# A helical minibinder against a MarR family regulator

A methionine sat in the middle of this site, offering a flexible, nonpolar side chain on a helical surface otherwise rich in amides and charges. It belonged to the target, a MarR family DNA-binding transcriptional regulator from Arthrobacter, and the binder was an 87-residue design that met it with two helices.

Target sequence: MADHPRTQSFSTRALLDVLRPLLRKLQAERTISSGKLGILRYLADQDKATTSELALAIHVSPQGISLAARELLALRFVERTPDEDDRRKVWLHLTDSGRQKLAEEQMAGNVWLNQAVSEQLTHREREILQAAIPVLAKLGMENPHE

Starting binder: NEAKEKAKRNISDFGKSLGENFVEFARAQLAYYKKKLKKAGGDKEKREEIEKRMAEFFARLFLYNFEQFSKFVRKQIKKYEEEQKKQ

This is the structural model for those sequences.
């Protein structure tokens, strides 16, 4: 059947209603804002970036990126180096301390969720959740198909 | 009893998941440091500095995981003791 999403009266509203509180709890485990975390993740993957590149990649306003970058600089999680050819161009780089912070933040969310799963879910419920992961991954892909 | 077995099961499940996550993060960080070592080439001074930073990074990451595991174990023990008080 081409209309395969007849997942048996599946409710997108009900899904959002349960996901929203869960995501809120995961965000509460963070010690830095999502904007700062996004910058750290991008720099870990790309080695360096300008604030313009960060704004474009993370879909945050230039003002939001500038503020987050300034705060990360003050925390010494990132550092600046001038471009060798264009003096007006400044690169941001992840420091070792910033890389450590990123790893801790990523693990903190995993720790909380692992605690909740271990304490609150039966083995069968964990199997159901595990089976749902690839399904949810399809919904999160920007280019859903290959 | 049932409460004791639940605490043991929770500790075991959490420990397994924490360990699997640690290995995943460790693998990604090893790839990063392997790249830095490759870029350093035969420069012994740069290689030694990178290896020192790598060792410090993993030591802190391991301690973080150990602390989280210890906290969870204490939480499970406290819950078990509270369940015994209700009986």
């Amino acid at each position: 059947m081409a209309d395969h999403p007849r997942t048996q009266s599946f409710s997108t509203r009900a899904l959002l209603d349960v996901l929203r509180p869960l995501l809120r709890k995961l965000q509460a485990e963070r010690t830095i804002s999502s904007g700062k975390l996004g910058i750290l993740r991008y720099l870990a993957d790309q080695d360096k970036a300008t604030t313009s590149e960060l704004a474009l990649a993370i879909h945050v306003s230039p003002q939001g990126i500038s503020l987050a970058a300034r705060e990360l600089l003050a925390l010494r999680f990132v550092e600046r180096t001038p471009d060798e050819d264009d003096r007006r161009k400044v690169w941001l780089h992840l420091t070792d301390s910033g890389r450590q912070k990123l790893a801790e933040e990523q693990m903190a969310g995993n720790v909380w969720l692992n605690q909740a799963v271990s304490e609150q879910l039966t083995h069968r419920e964990r199997e159901i959740l595990q089976a749902a992961i690839p399904v949810l991954a399809k919904l999160g892909m920007e280019n859903p198909h290959e | 009893n049932e409460a004791k077995e639940k605490a043991k099961r929770n500790i075991s499940d959490f420990g397994k998941s924490l360990g699997e996550n640690f290995v995943e993060f460790a693998r990604a960080q090893l790839a990063y440091y392997k790249k830095k070592l490759k870029k350093a080439g035969g420069d012994k001074e740069k290689r030694e500095e990178i290896e020192k930073r790598m060792a410090e990074f993993f030591a802190r990451l391991f301690l973080y995981n150990f602390e989280q595991f210890s906290k969870f174990v204490r939480k499970q023990i406290k819950k078990y003791e509270e369940e015994q008080k209700k009986q």

All structures and binding changes came from computer prediction, not from the lab. Each mutant was compared with the parent, meaning the best design up to that point. Substitutions are always in the binder.

## The aromatic contacts and their polar neighbors

The first mutant was S17E/F57L/L61T/F72W. In the parent, S17 lay against target N114, F57 against R99, Q100 and A103, L61 against the methionine M107, and F72 against Q115 and E119. Predicted affinity was far lower, and no reliable pose emerged. Shrinking F57 and L61 may have removed useful nonpolar surface, but the four effects could not be separated.

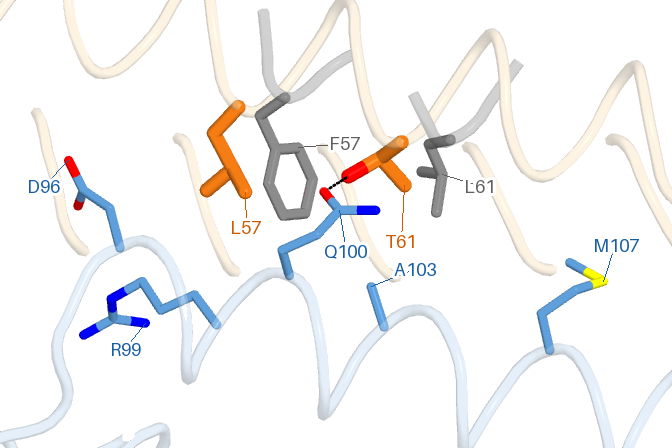
F57L and L61T near target R99, Q100, A103 and M107, with old side chains in gray, new ones in orange and target residues in blue. Here and below, any dashes link polar atoms that lie close in one sampled model; the text counts only contacts that most of the models share.

F14Q/R60F changed a residue on each helix. F14 had packed against target V111, N114 and Q115 and made a backbone hydrogen bond to S118, while R60 rested on Q100. Computed binding went down sharply, and the binder could not be placed with confidence. Glutamine probably covered V111 poorly, though R60F may also have contributed.

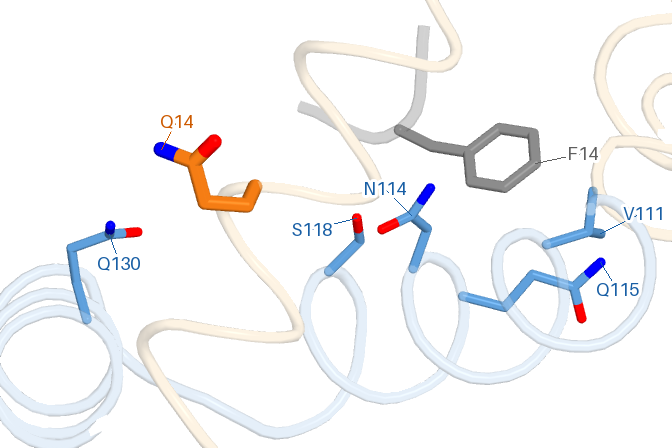
F14Q, overlaid on the parent's pose, near target V111, N114, Q115 and S118.

F14L/L18F/N21L/F57M replaced the rings at 14 and 57, along with L18, which grazed target V111 and N114, and N21, which leaned on N110. It ranked lower, with an uncertain pose. All the new side chains were nonpolar, which suggested that hydrophobicity alone was not enough.

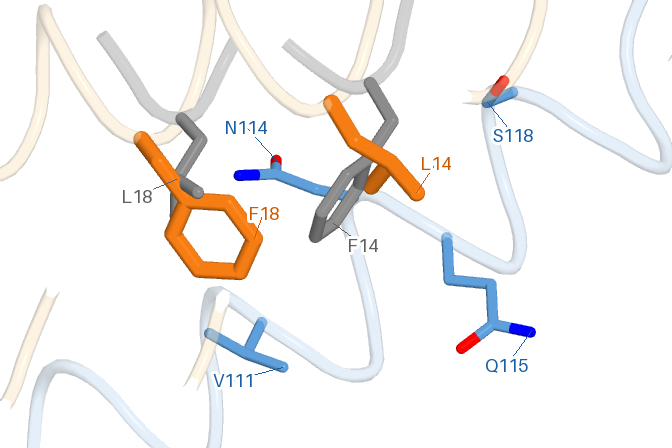
F14L and L18F beside target V111, N114, Q115 and S118.

N21D/R60N altered the residues facing target N110 and Q100. Predicted affinity was about unchanged. D21 stayed on N110 and added a hydrogen bond to N114, whose amide can donate to a carboxylate, while the shorter N60 hardly reached Q100. Binder Y32 also gained a hydrogen bond to R99, and R53 packed against D96. Gains and losses may have cancelled, and the parent was retained.

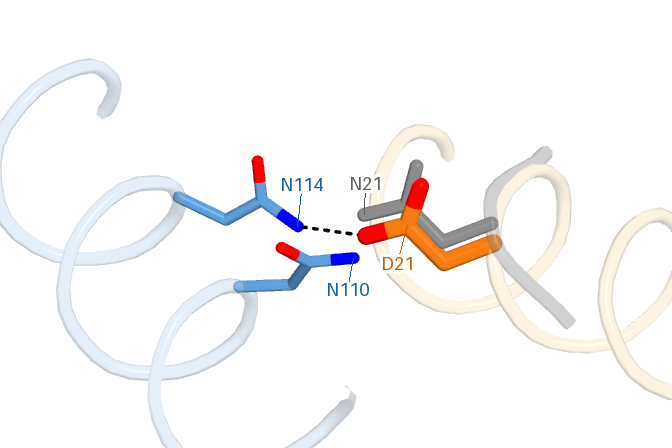
N21D with target N110 and N114.

F14S/Y32H took away the ring over target V111 and the tyrosine lying along R99. The mutant ranked far lower and had no dependable pose. Both replacements were smaller, so lost packing was a plausible cause.

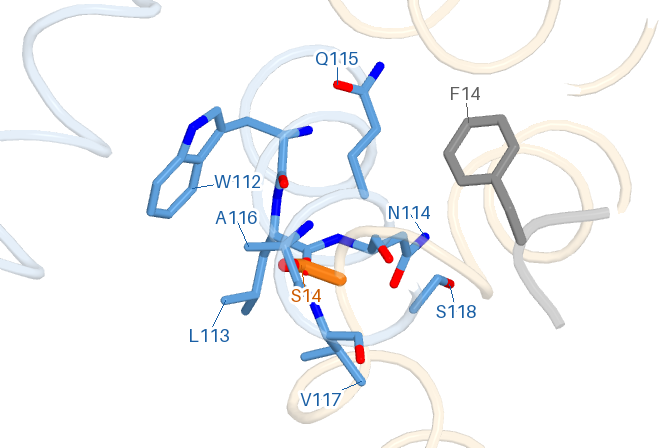
F14S, overlaid on the parent's pose, near target N114, Q115 and S118.

In F14D/F57L, the substitutions fell on the phenylalanines covering target V111 and A103. Computed binding dropped steeply, again without a convincing placement. Burying a carboxylate against valine would be costly, although F57L could have shared the blame.

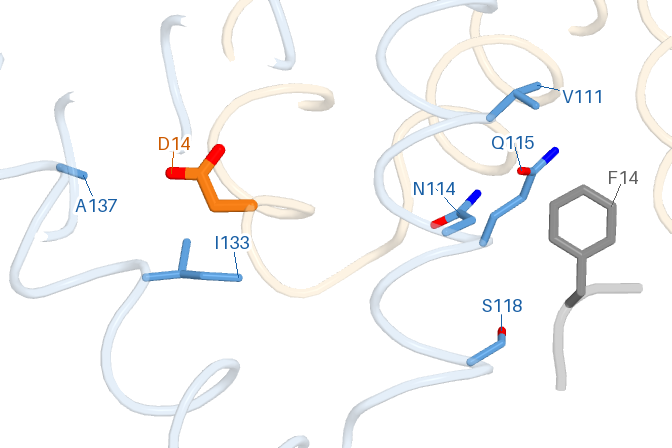
F14D, overlaid on the parent's pose, near target V111, N114, Q115 and S118.

## Around target M107

F25I/L61F changed F25, which touched target Q106 and M107, and L61, which met M107 from the other helix. Predicted affinity was higher, and this became the parent. Both new residues kept the old contacts and also reached A103. Binder L18 and N21 now packed against M107, and R53 against D96. Moving the ring between helices seemed to enclose the methionine better, but neither substitution was tested alone.

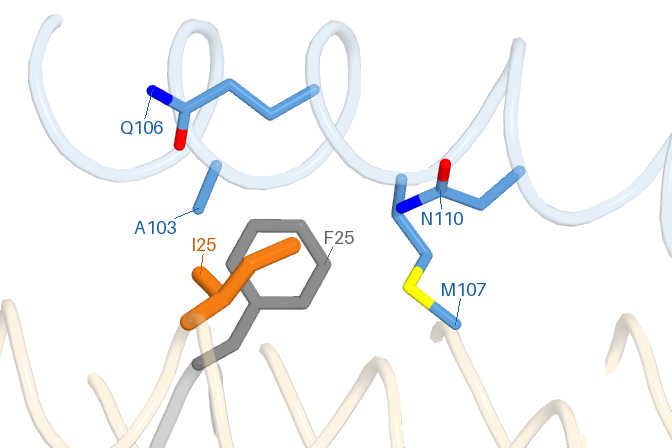
F25I among target A103, Q106, M107 and N110.

S17A/N21D/Y32W/Q76I spanned the interface. S17 had touched target N114, N21 both M107 and N110, and Y32 R99, while Q76 hydrogen-bonded to E119. It ranked much lower. The new residues kept the same partners, and D21 formed hydrogen bonds to N110 and N114, but I76 could only pack against E119. That lost hydrogen bond may have mattered, though the contacts hardly explained so large a drop.

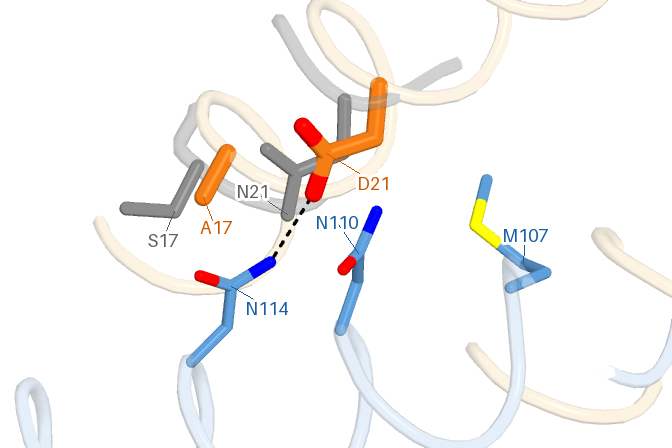
N21D and S17A facing target M107, N110 and N114.

I25L swapped the isoleucine on target A103, Q106 and M107 for its isomer. Computed binding went down. L25 no longer reached A103, and binder N65 lost its contact with M107. Since only the branching differed, the beta-branched shape of isoleucine probably fitted this spot better.

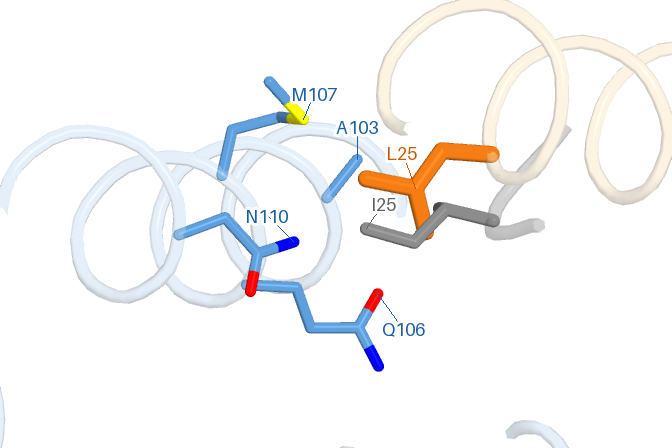
I25L beside target A103, Q106, M107 and N110.

F22S/I25K changed that same isoleucine and F22, which only brushed target M107. Predicted affinity was much lower, with no trustworthy pose. Lysine brought a charge to a largely nonpolar patch, and losing F22 may have loosened the binder's own core.

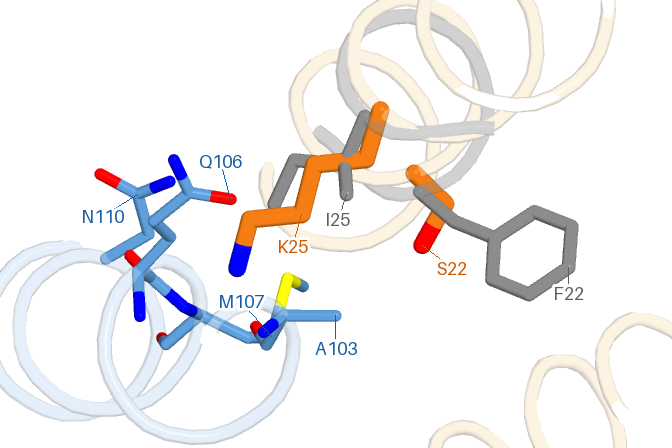
I25K and F22S, overlaid on the parent's pose, near target A103, Q106 and M107.

## The flanks of the interface

R74K was a conservative substitution at a position with no stable target contact. It ranked about the same and was not kept. K74 also stayed clear of the target, and although neighboring K75 picked up packing on Q115, this brought no evident benefit.

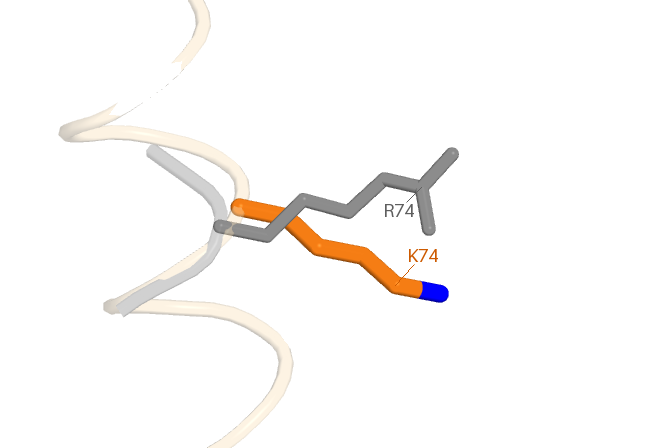
R74K, with no target residue near enough to draw.

F14W/L18Q/F57Y/F72L replaced F14 over target V111, L18 on M107, F57 on Q100 and A103, and F72 on Q115 and E119. Computed binding fell a long way, and the pose was unreliable. Positions 14 and 57 remained aromatic, so their extra bulk may have fitted poorly, but either of the other substitutions could have been responsible.

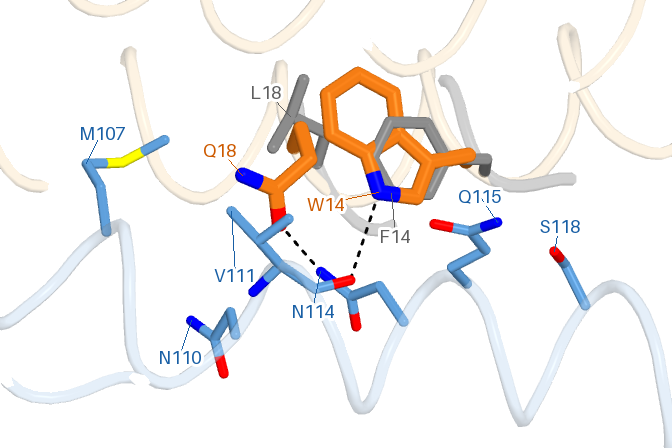
F14W and L18Q near target M107, V111, N114 and Q115.

R60T shortened the arginine that rested on target Q100. Predicted affinity was far lower. T60 scarcely touched Q100, and binder I25 and Y64 lost their packing on Q106 and E104. Meanwhile, binder Y32 gained a hydrogen bond and K36 a salt bridge to D96, suggesting a shifted binder. Length alone was an unlikely explanation, since N60 had been tolerated alongside N21D in the earlier parent. Threonine's poor fit in helices may have played a part.

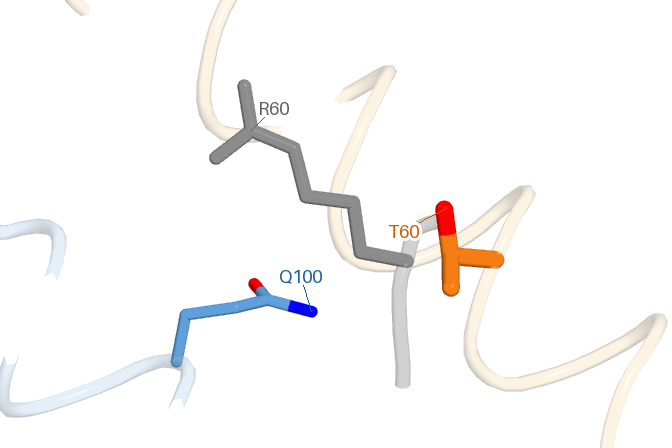
R60T opposite target Q100.

## Along the first helix and across to the second

N10I/L18N/N21D/Q68N changed N10, which barely reached target S118 and E119, L18 on M107, N21 on M107 and N110, and Q68 on V111. Computed binding went up, and all four were carried forward. I10 packed against S118 and E119, N18 and N68 kept their predecessors' contacts, and D21 added a hydrogen bond to N114. The new packing and hydrogen bond were plausible contributors. However, N21D had also appeared in a neutral mutant and a much lower-ranked one, so it could not be credited alone.

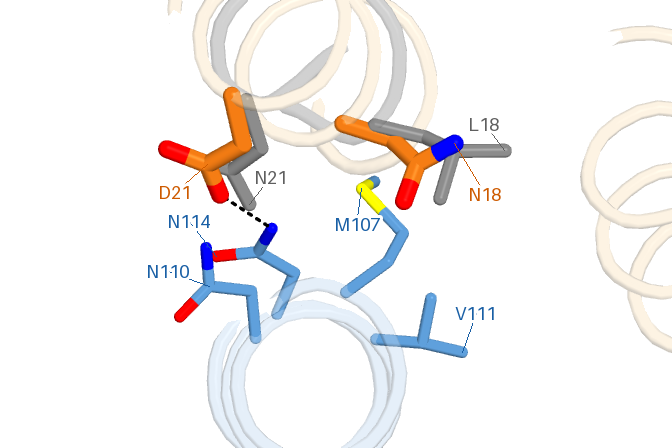
N21D and L18N with target M107, N110, V111 and N114.

A28P put a proline in the first helix, where alanine had made no steady contact with the target. It ranked higher and became the parent. P28 made no steady contact either, but binder Q29 gained a hydrogen bond to target R99, and Y33 one to D96. Proline often bends a helix, so it may have repositioned these residues, although that mechanism remained an inference.

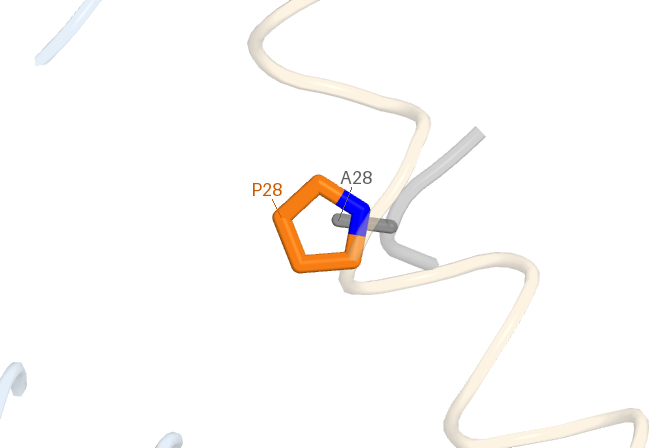
A28P, with no target residue close enough to be shown.

I10L/N18D/F57M/F61M changed I10 on target S118 and E119, N18, which by then touched M107 and hydrogen-bonded to N114, F57 on R99, Q100 and A103, and F61 on A103 and M107. Predicted affinity was far lower, and no confident placement was found. Flexible methionines may have covered A103 less well than the rings, and D18 would have put a second negative charge close to D21.

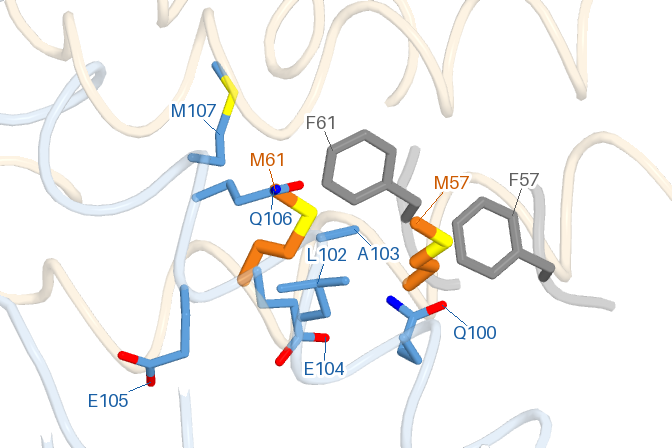
F57M and F61M, overlaid on the parent's pose, near target Q100, A103 and M107.

## What the target wanted

The best design was the A28P mutant, which carried N10I/L18N/N21D/F25I/A28P/L61F/Q68N relative to the start. Its predicted affinity was far higher than the starting binder's, and its interface was modelled with confidence.

Final binder: NEAKEKAKRIISDFGKSNGEDFVEIARPQLAYYKKKLKKAGGDKEKREEIEKRMAEFFARFFLYNFENFSKFVRKQIKKYEEEQKKQ

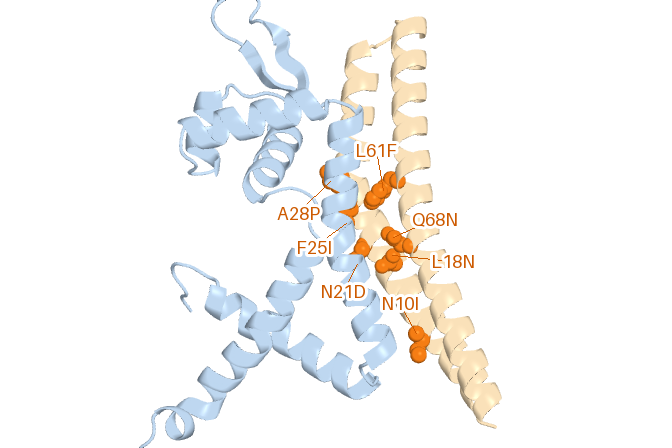
The final complex, with the target in pale blue, the binder in pale orange and side chains that differ from the start as orange spheres.

The predictions favored a shape-matched nonpolar center, with binder I25 and F61 on target A103 and M107, flanked by F57 over Q100 and A103 and F14 over V111. Every mutant that replaced F14 or F57 ranked lower, although each carried other substitutions too.

Around that center, the favored design paired polar groups. Binder N18 and D21 hydrogen-bonded to target N114, and D21 also to N110. At one end, binder Q29 met R99 while Y33 and R53 met D96, apparently helped by P28. At the other, binder D13 formed a salt bridge with R126, and I10, F72, K75, Q76 and K79 surrounded E119.

The clearest things to avoid, as single substitutions that lowered computed binding, were leucine at 25 and threonine at 60. Less directly, the predictions argued against small, polar or charged residues in place of the nonpolar side chains at 14, 25 and 61.